# Mutating a nanobody against the RelE toxin

The target was RelE, the mRNA-degrading endonuclease of a RelBE toxin-antitoxin system from Actinomycetes.

Target sequence: MTGQPAPYVLAITPTARRQLAEYLPEAVAAAAYEFITGPLLDSPQRVGKQLRPPLEDRYSARRGTYRVIYRIDDDSHTVTVVDVAHRRDAYRSGR

Starting nanobody, numbered sequentially rather than by an antibody scheme: DVQLVESGGGLVQPGGSLRLSCAASGRTSSINVMGWFRQAPGKEREFIGAINVVLDVTYYAVSEKGRFTISRDNSKNTLYLQMNSLRPEDTAVYYCAATRRFLRGNMEGYVDYWGQGTLVTVSS

This is the structural model for those sequences.
């Protein structure tokens, strides 16, 4: 048995849910989803950076074609994904 | 490591309704999409629809005309198929399916786990 710490519980806001289900290109949504359900829940403090005030209750994780904004609640052991955005500097096709 | 058990099949008259259940057990935290297929005698297996269980978003086959509704009980890892206005053509073995893959649509070709199937017979 490994001694791995338990992953965080995932919550997704309505906005982030719509991004993943509808607005993001499917390949980008799939990549973001794999990051969210894996590395993000395993080590949310390691994979992103805390934002500056007044948004210091949030973190940003940047990956190739997307960026994830989230909150960490250590009391409930929950990561809440607030926003998932496509990164325009990495995406030029069809525009 | 994941088991799917369908129930609720049986004999029903044309125009009737039936609700199928699929209980998921085992290592269910790895499942991203669950769905329903059916296979009528002598025909190819047909995708009905699916739900992405993390996003709680449902997708139906283009051929479905609103007679079937997919839902689930988040607390019990149970998937449902509500079938209304049943016709003899709906007679088939109905299968629950699950995949670890992220999908927004038809899960055919990506299914990791199949249930045993439950027979629905619409008498004619």
């Amino acid at each position: 048995m490994t001694g791995q710490p338990a992953p965080y519980v995932l919550a997704i806001t309505p906005t982030a849910r719509r991004q993943l289900a509808e607005y993001l290109p499917e390949a980008v949504a799939a990549a973001a989803y794999e990051f969210i359900t894996g590395p993000l829940l395993d080590s949310p403090q390691r994979v992103g950076k805390q934002l500056r005030p007044p948004l210091e209750d949030r973190y940003s994780a940047r990956r190739g074609t997307y960026r994830v904004i989230y909150r960490i609640d250590d009391d409930s052991h929950t990561v809440t994904v607030v926003d998932v955005a496509h990164r325009r500097d990495a995406y030029r096709s069809g525009r | 490591d994941v088991q799917l058990v369908e129930s609720g099949g049986g004999l029903v008259q044309p125009g009737g309704s039936l609700r199928l259940s699929c209980a998921a057990s085992g290592r269910t935290s790895s499942i991203n999409v669950m769905g329903w297929f059916r296979q009528a005698p002598g025909k190819e297996r047909e995708f009905i629809g699916a739900i992405n269980v993390v996003l709680d978003v449902t997708y139906y086959a283009v051929s479905e005309k609103g007679r079937f509704t997919i839902s689930r009980d988040n607390s019990k890892n149970t998937l449902y198929l509500q079938m209304n206005s049943l016709r003899p053509e709906d007679t088939a073995v109905y299968y629950c399916a699950a995949t670890r893959r992220f999908l927004r649509g038809n899960m055919e070709g990506y299914v990791d786990y199949w249930g045993q199937g439950t027979l629905v017979t619409v008498s004619s």

All structures and effects on binding described here are computed predictions, plausible perhaps, but never measured.

## 1. L55M + D56W

With L55M + D56W in CDR2, the nanobody ranked lower than the starting design, which remained the incumbent. L55 had rested against target R17, L20 and A21, its backbone hydrogen-bonded to R17, while D56 had only grazed R17. The variant could not be placed reliably on the target. Either the reshaping of a fitted leucine or the bulky new tryptophan could have been responsible.

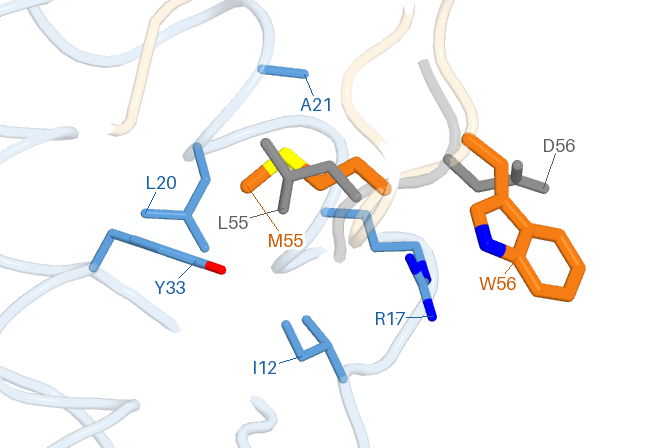
L55M + D56W, with old side chains in gray, new ones in orange, and target I12, R17, L20, A21 and Y33 in blue. Throughout, dashed lines are the polar contacts of just the one model drawn; a bond that most other predictions lack is treated as absent in the text.

## 2. E108K

E108K in CDR3 left predicted affinity about the same and was not kept. Neither glutamate nor lysine made a lasting contact with RelE, which probably explains why reversing the charge mattered so little. Elsewhere, binder V57 took over from L55 in lying against target R17.

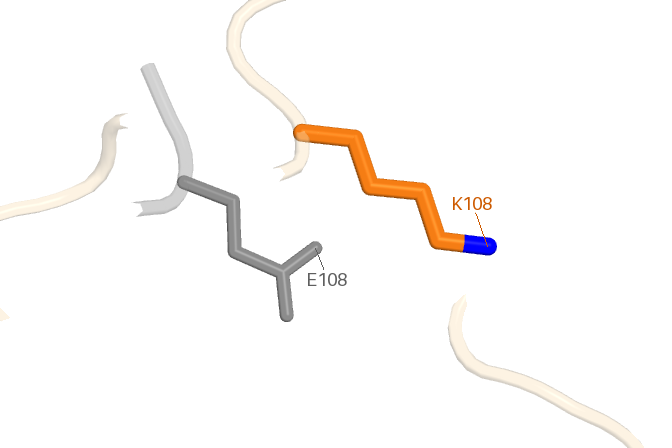
E108K, with no target residue near enough to be drawn.

## 3. V57F + Y59R

The CDR2 pair V57F + Y59R ranked level with the incumbent and was set aside. Both original residues had only skirted target A21, whereas F57 lay against it and R59 hydrogen-bonded to its backbone. Binder R104 gained contacts with target Q19 and E22, and binder L55 traded target A21 for Y33. A busier interface did not translate into a higher rank.

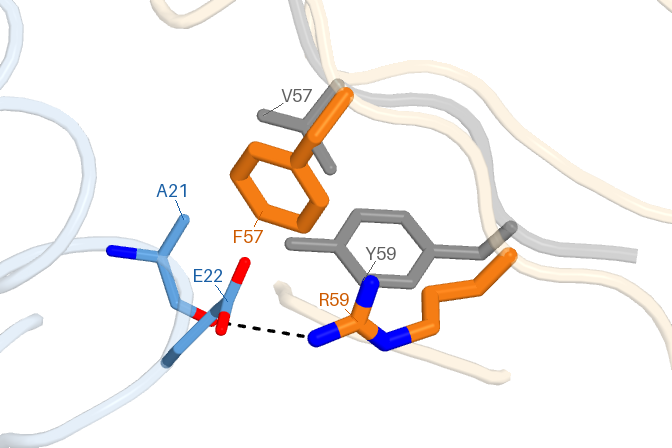
V57F + Y59R beside target A21 and E22.

## 4. V54K

V54K in CDR2 made no appreciable difference to predicted binding, so valine stayed. Like valine, lysine leaned on target Y33, presumably through the hydrocarbon part of its side chain. The backbone hydrogen bond from position 54 to target R17 disappeared, as did the contacts of binder N32 with Y33, without evident cost.

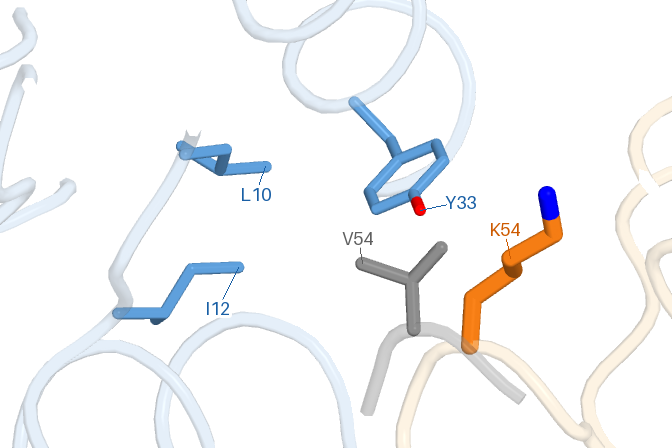
V54K with target L10, I12 and Y33.

## 5. V54T

Predicted affinity held steady with V54T, and the incumbent was unchanged. Threonine, close to valine in shape, stayed against target Y33 and added a hydrogen bond to it. That gain may have been offset at target R17, which lost its bond to the backbone of position 54 and its packing with binder L55.

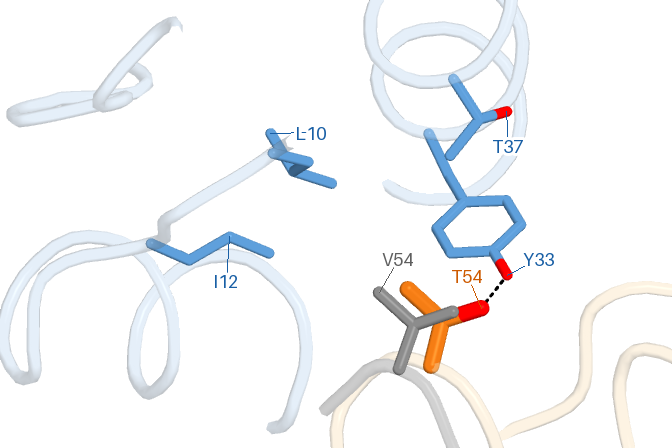
V54T among target L10, I12, Y33 and T37.

## 6. V54Y + Y59I

Combining V54Y + Y59I in CDR2 was predicted to weaken binding, and both were dropped. V54 had touched target R17 and Y33, while Y59 had hardly reached target A21. No dependable model of the new complex emerged. A rigid ring may be harder to accommodate at 54 than threonine or flexible lysine, but Y59I could also have contributed.

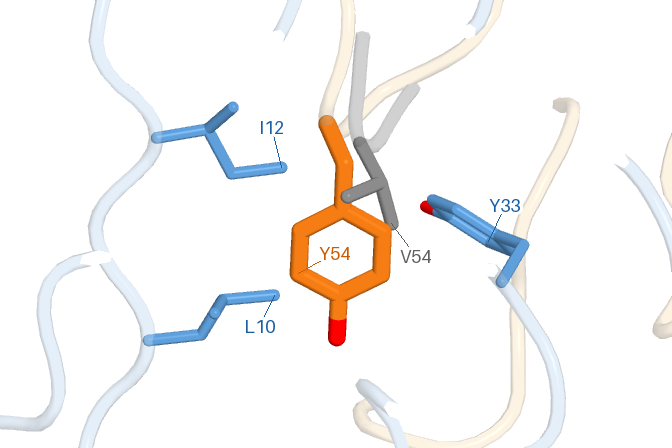
V54Y near target L10, I12 and Y33.

## 7. N32D

N32D in CDR1 ranked higher and became the incumbent. Aspartate preserved both the hydrogen bond and the packing that asparagine had made with target Y33, although it put a negative charge near target E34. Binder L55 shifted its packing from target R17 and A21 to Y33, V57 settled against target R17, and R104 bonded to the backbone of target Q19. The local chemistry offered no obvious benefit, so the gain may have come from these wider adjustments.

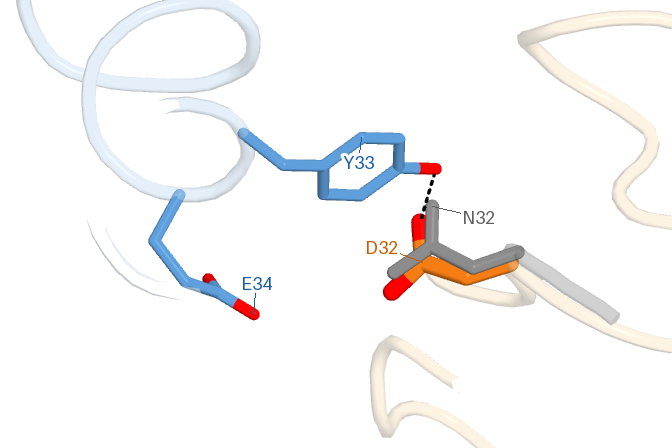
N32D next to target Y33 and E34.

## 8. V57I + F102Y

Predicted affinity fell with V57I + F102Y, in CDR2 and CDR3, and neither was kept. V57 had contacted target R17 and A21, but isoleucine retained only A21. Y102 covered target A29, A30 and Y33 as phenylalanine had, and added a hydrogen bond to the backbone of target L20, while binder R104 lost its bond to target Q19. Burying a hydroxyl can cost more than its new bond repays, though V57I was an equally possible cause.

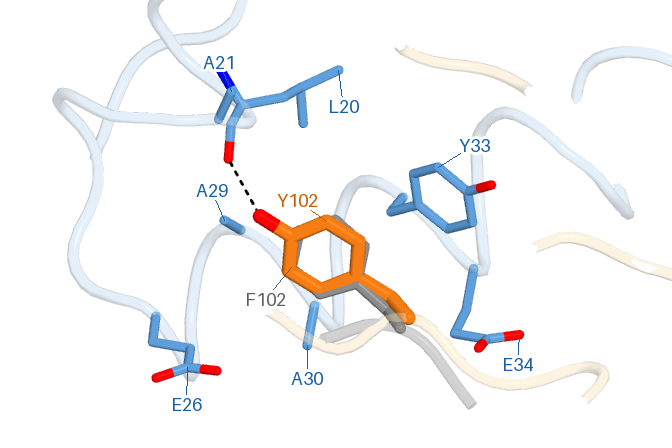
F102Y with target residues including L20, A29, A30 and Y33.

## 9. L55F + Y59F

The CDR2 variant L55F + Y59F ranked far lower and was discarded. In the incumbent, L55 nestled against target L20 and Y33, and Y59 only brushed target A21. The variant had no well-defined position on RelE. The more closely engaged L55 was the natural suspect, but the effect of removing the hydroxyl of Y59 could not be separated out.

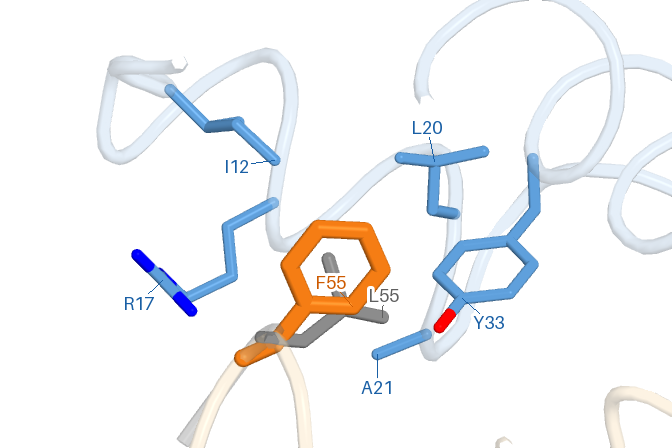
L55F amid target I12, R17, L20, A21 and Y33.

## 10. F102L

On its own, F102L in CDR3 was predicted to weaken binding greatly, so phenylalanine stayed. Its ring had lain across A29, A30 and Y33 on a target helix, and with leucine the binding mode became uncertain. Small alanines leave a shallow surface that a broad, flat ring can cover while meeting the nearby tyrosine. Hydrophobicity alone was apparently not enough here.

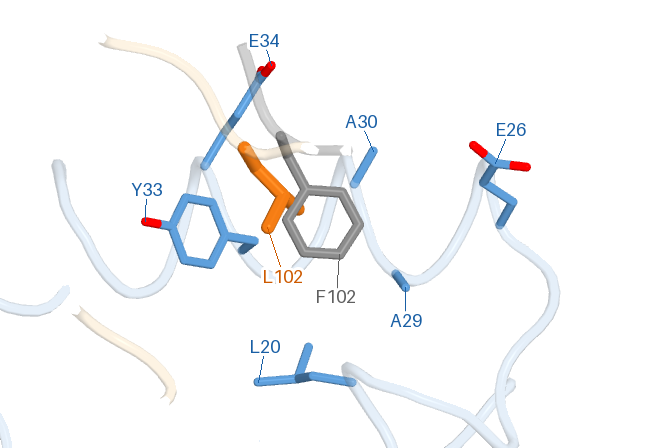
F102L facing target residues including E26, A29, A30 and Y33.

## 11. V54I + L55F

With V54I + L55F in CDR2, predicted affinity fell sharply and the incumbent stood. Both original residues had pressed against target Y33, with L55 also reaching target L20. The new complex was too uncertain to assign contacts. Enlarging adjacent side chains may have crowded this patch, and L55F had now appeared in two failed pairs.

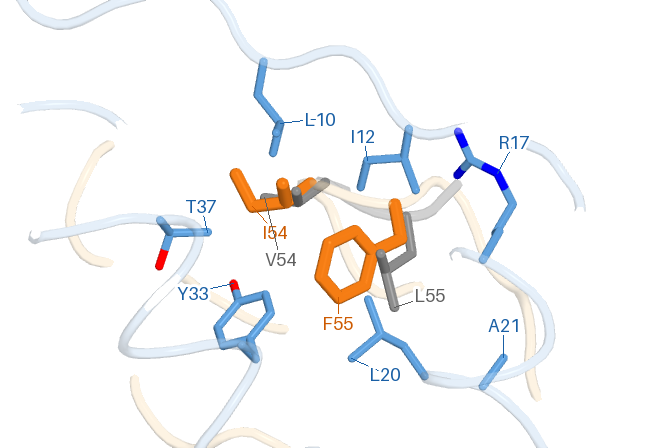
V54I + L55F with target residues including I12, R17, L20 and Y33.

## 12. L103V + E108K

L103V + E108K in CDR3 was predicted to strengthen binding, and both joined N32D in the incumbent. L103 had made only glancing contact with target E26, and neither V103 nor either residue at 108 engaged RelE steadily. Binder D32 no longer sat close to the like charge of target E34, while R104 lost its bond to target Q19. E108K alone had been neutral in the starting design, which hints at L103V or the combination, but the contacts did not clearly explain the gain.

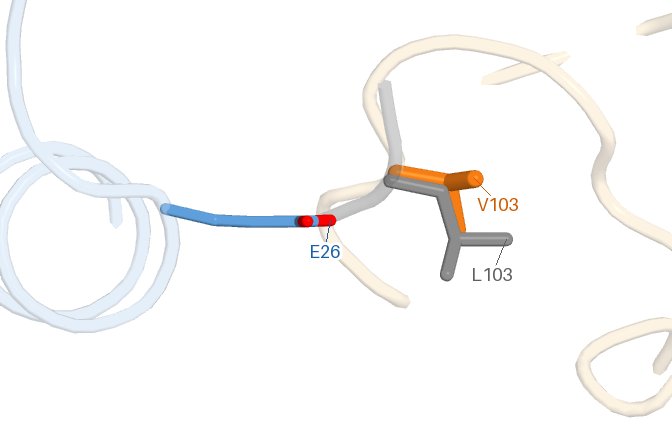
L103V beside target E26.

## 13. L55I + R104Y

The variant L55I + R104Y, spanning CDR2 and CDR3, ranked much lower and was not retained. L55 had contacted target R17, L20 and Y33. R104 had hydrogen-bonded to the backbone of target L20 and L24 while lying along A21, E22 and E26. No trustworthy placement was found for the variant. Arginine suits the exposed carbonyls at the end of a helix in a way tyrosine probably could not copy, although the altered branching at 55 may also have hurt.

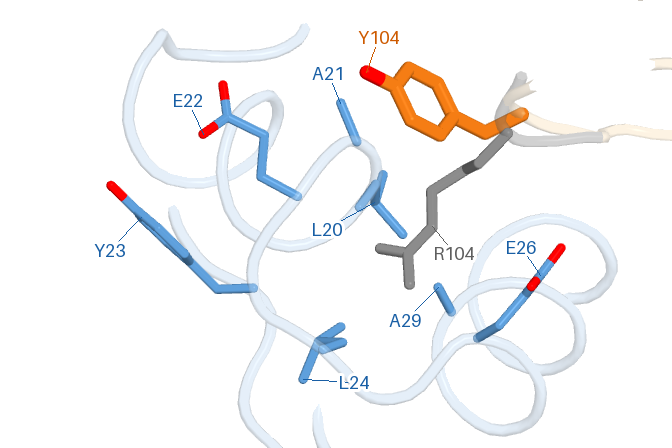
R104Y laid onto the earlier design's pose, with target residues including L20, A21, E22, L24 and E26.

## 14. L55V + R104Q

A large fall in predicted affinity followed L55V + R104Q, leaving the incumbent in place. This variant also lacked a reliable bound structure. Valine might fall short of target L20 and Y33, and glutamine, although it donates hydrogen bonds, lacks the reach and charge that arginine brought to the target backbone at L20 and L24. The two effects could not be disentangled.

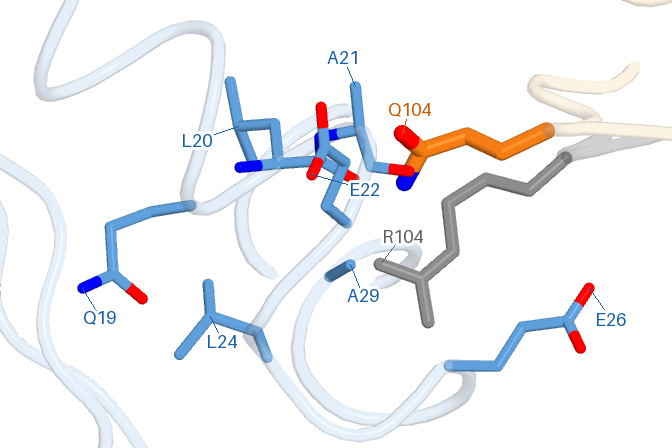
R104Q superimposed on the earlier design's pose, near target residues including L20, A21, L24 and E26.

## 15. D32I + N52L

Predicted affinity rose with D32I + N52L, in CDR1 and CDR2, and this variant became the incumbent. I32 stayed against target Y33 without aspartate's hydrogen bond. N52 had just reached Y33, and L52 had no persistent target contact. Binder F102 gained packing with target E26 and the R104 backbone bonded to that same residue, while L55 lost touch with Y33. A nonpolar side chain at 32 may suit the tyrosine ring, and L52 may have influenced loop shape, but neither was tested alone.

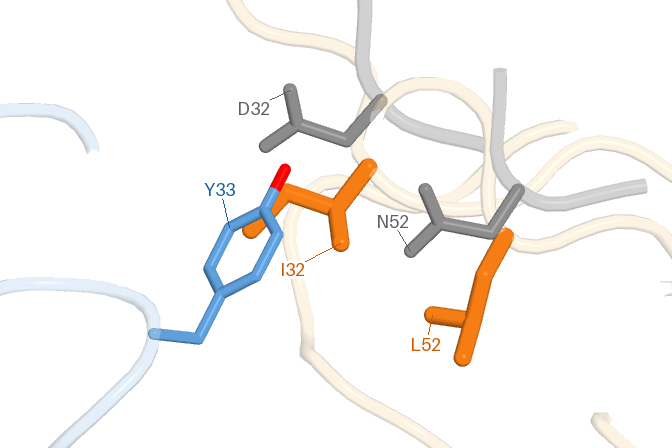
D32I + N52L around target Y33.

## 16. V103K

V103K in CDR3 ranked about even with the incumbent and was not adopted. Lysine, like valine, scarcely reached target E26, so the opposite charges formed no steady salt bridge. Binder L55 regained target Y33, and R104 added bonds to the backbone of target Q19 and A21, with no net benefit.

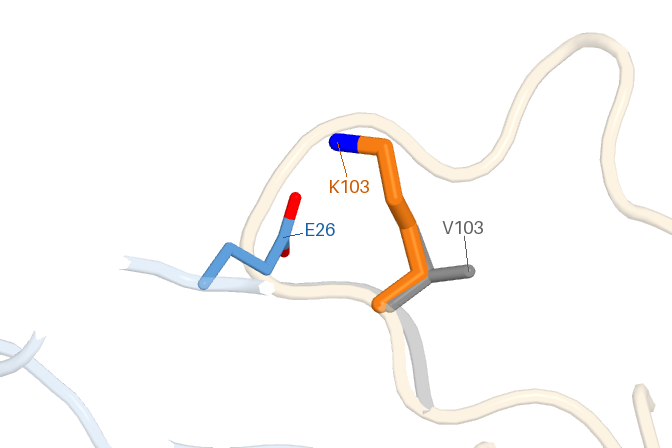
V103K near target E26.

## 17. L55F

L55F alone in CDR2 was predicted to weaken binding, and leucine was retained. Phenylalanine kept the backbone bond to target R17 and the contact with L20, and also reached target I12 and Y33, while binder V54 picked up target T37. These added contacts did not explain the decline. Since every variant replacing L55 had ranked lower, leucine's particular shape may matter more than the area covered.

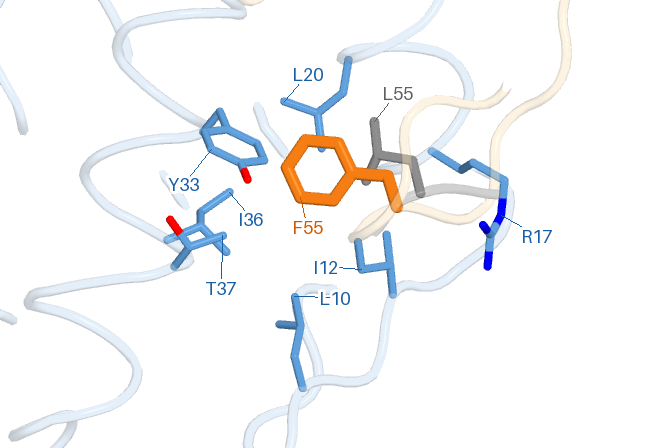
L55F among target residues including I12, R17, L20, Y33 and T37.

## 18. V54Y + F102M

V54Y + F102M, in CDR2 and CDR3, ranked far below the incumbent and was rejected. Y54 still met target Y33, and M102 kept target A29, A30 and Y33 but lost E26. Binder L55 and R104 even gained contacts. Losing the flat ring at 102 would fit the F102L result, but V54Y had also featured in a lower-ranked pair and may have shared the blame.

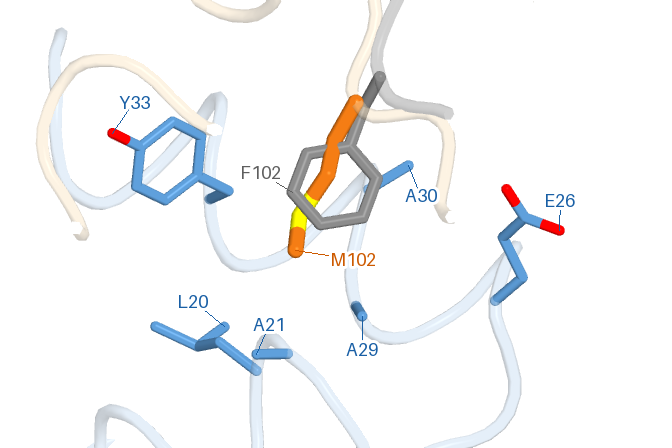
F102M with target L20, A21, E26, A29, A30 and Y33.

## The final design and what RelE asks of a binder

The best design was variant 15, which carried N32I + N52L + L103V + E108K relative to the start. It ranked far higher than the starting nanobody, and its interface was predicted with confidence.

Final sequence: DVQLVESGGGLVQPGGSLRLSCAASGRTSSIIVMGWFRQAPGKEREFIGAILVVLDVTYYAVSEKGRFTISRDNSKNTLYLQMNSLRPEDTAVYYCAATRRFVRGNMKGYVDYWGQGTLVTVSS

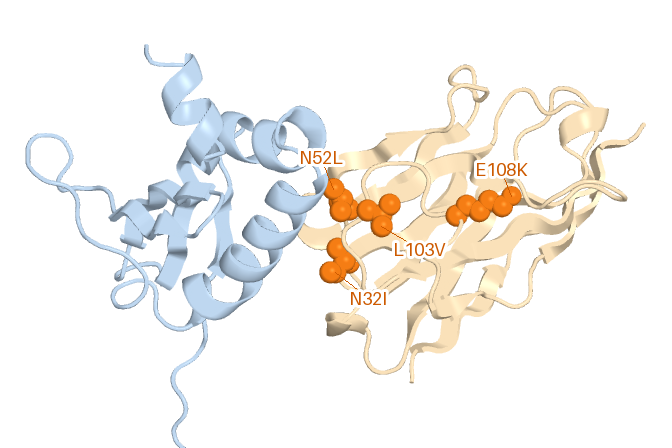
The whole final complex, with RelE in pale blue, the nanobody in pale orange, and side chains that differ from the start as orange spheres.

The predictions favor a binder that covers the mostly helical target surface from R17 to Y33, anchored by binder positions 55, 102 and 104. At 102 they favor phenylalanine, its ring spread over target E26, A29, A30 and Y33. At 55 they favor leucine, touching target L20 with its backbone bonded to R17. At 104 they favor arginine, bonded to the target backbone at L20 and L24, although it was only ever replaced together with L55.

Around these anchors, binder I32 and V54 supply nonpolar contact with target Y33, V57 lies against target R17 and A21, and Y59 bonds to the A21 backbone. This rim was more forgiving, accepting threonine or lysine at 54 and the pair V57F + Y59R. The predicted gains came from mutations at 32 and at positions with little direct target contact.

The predictions argue against leucine at 102 and phenylalanine at 55, each tested alone. On the weaker evidence of paired mutations, they also discourage tyrosine at 54 and the other replacements tried at the anchors. Extra contacts were a poor guide to predicted affinity, so the favored course is to preserve the anchors and vary their surroundings.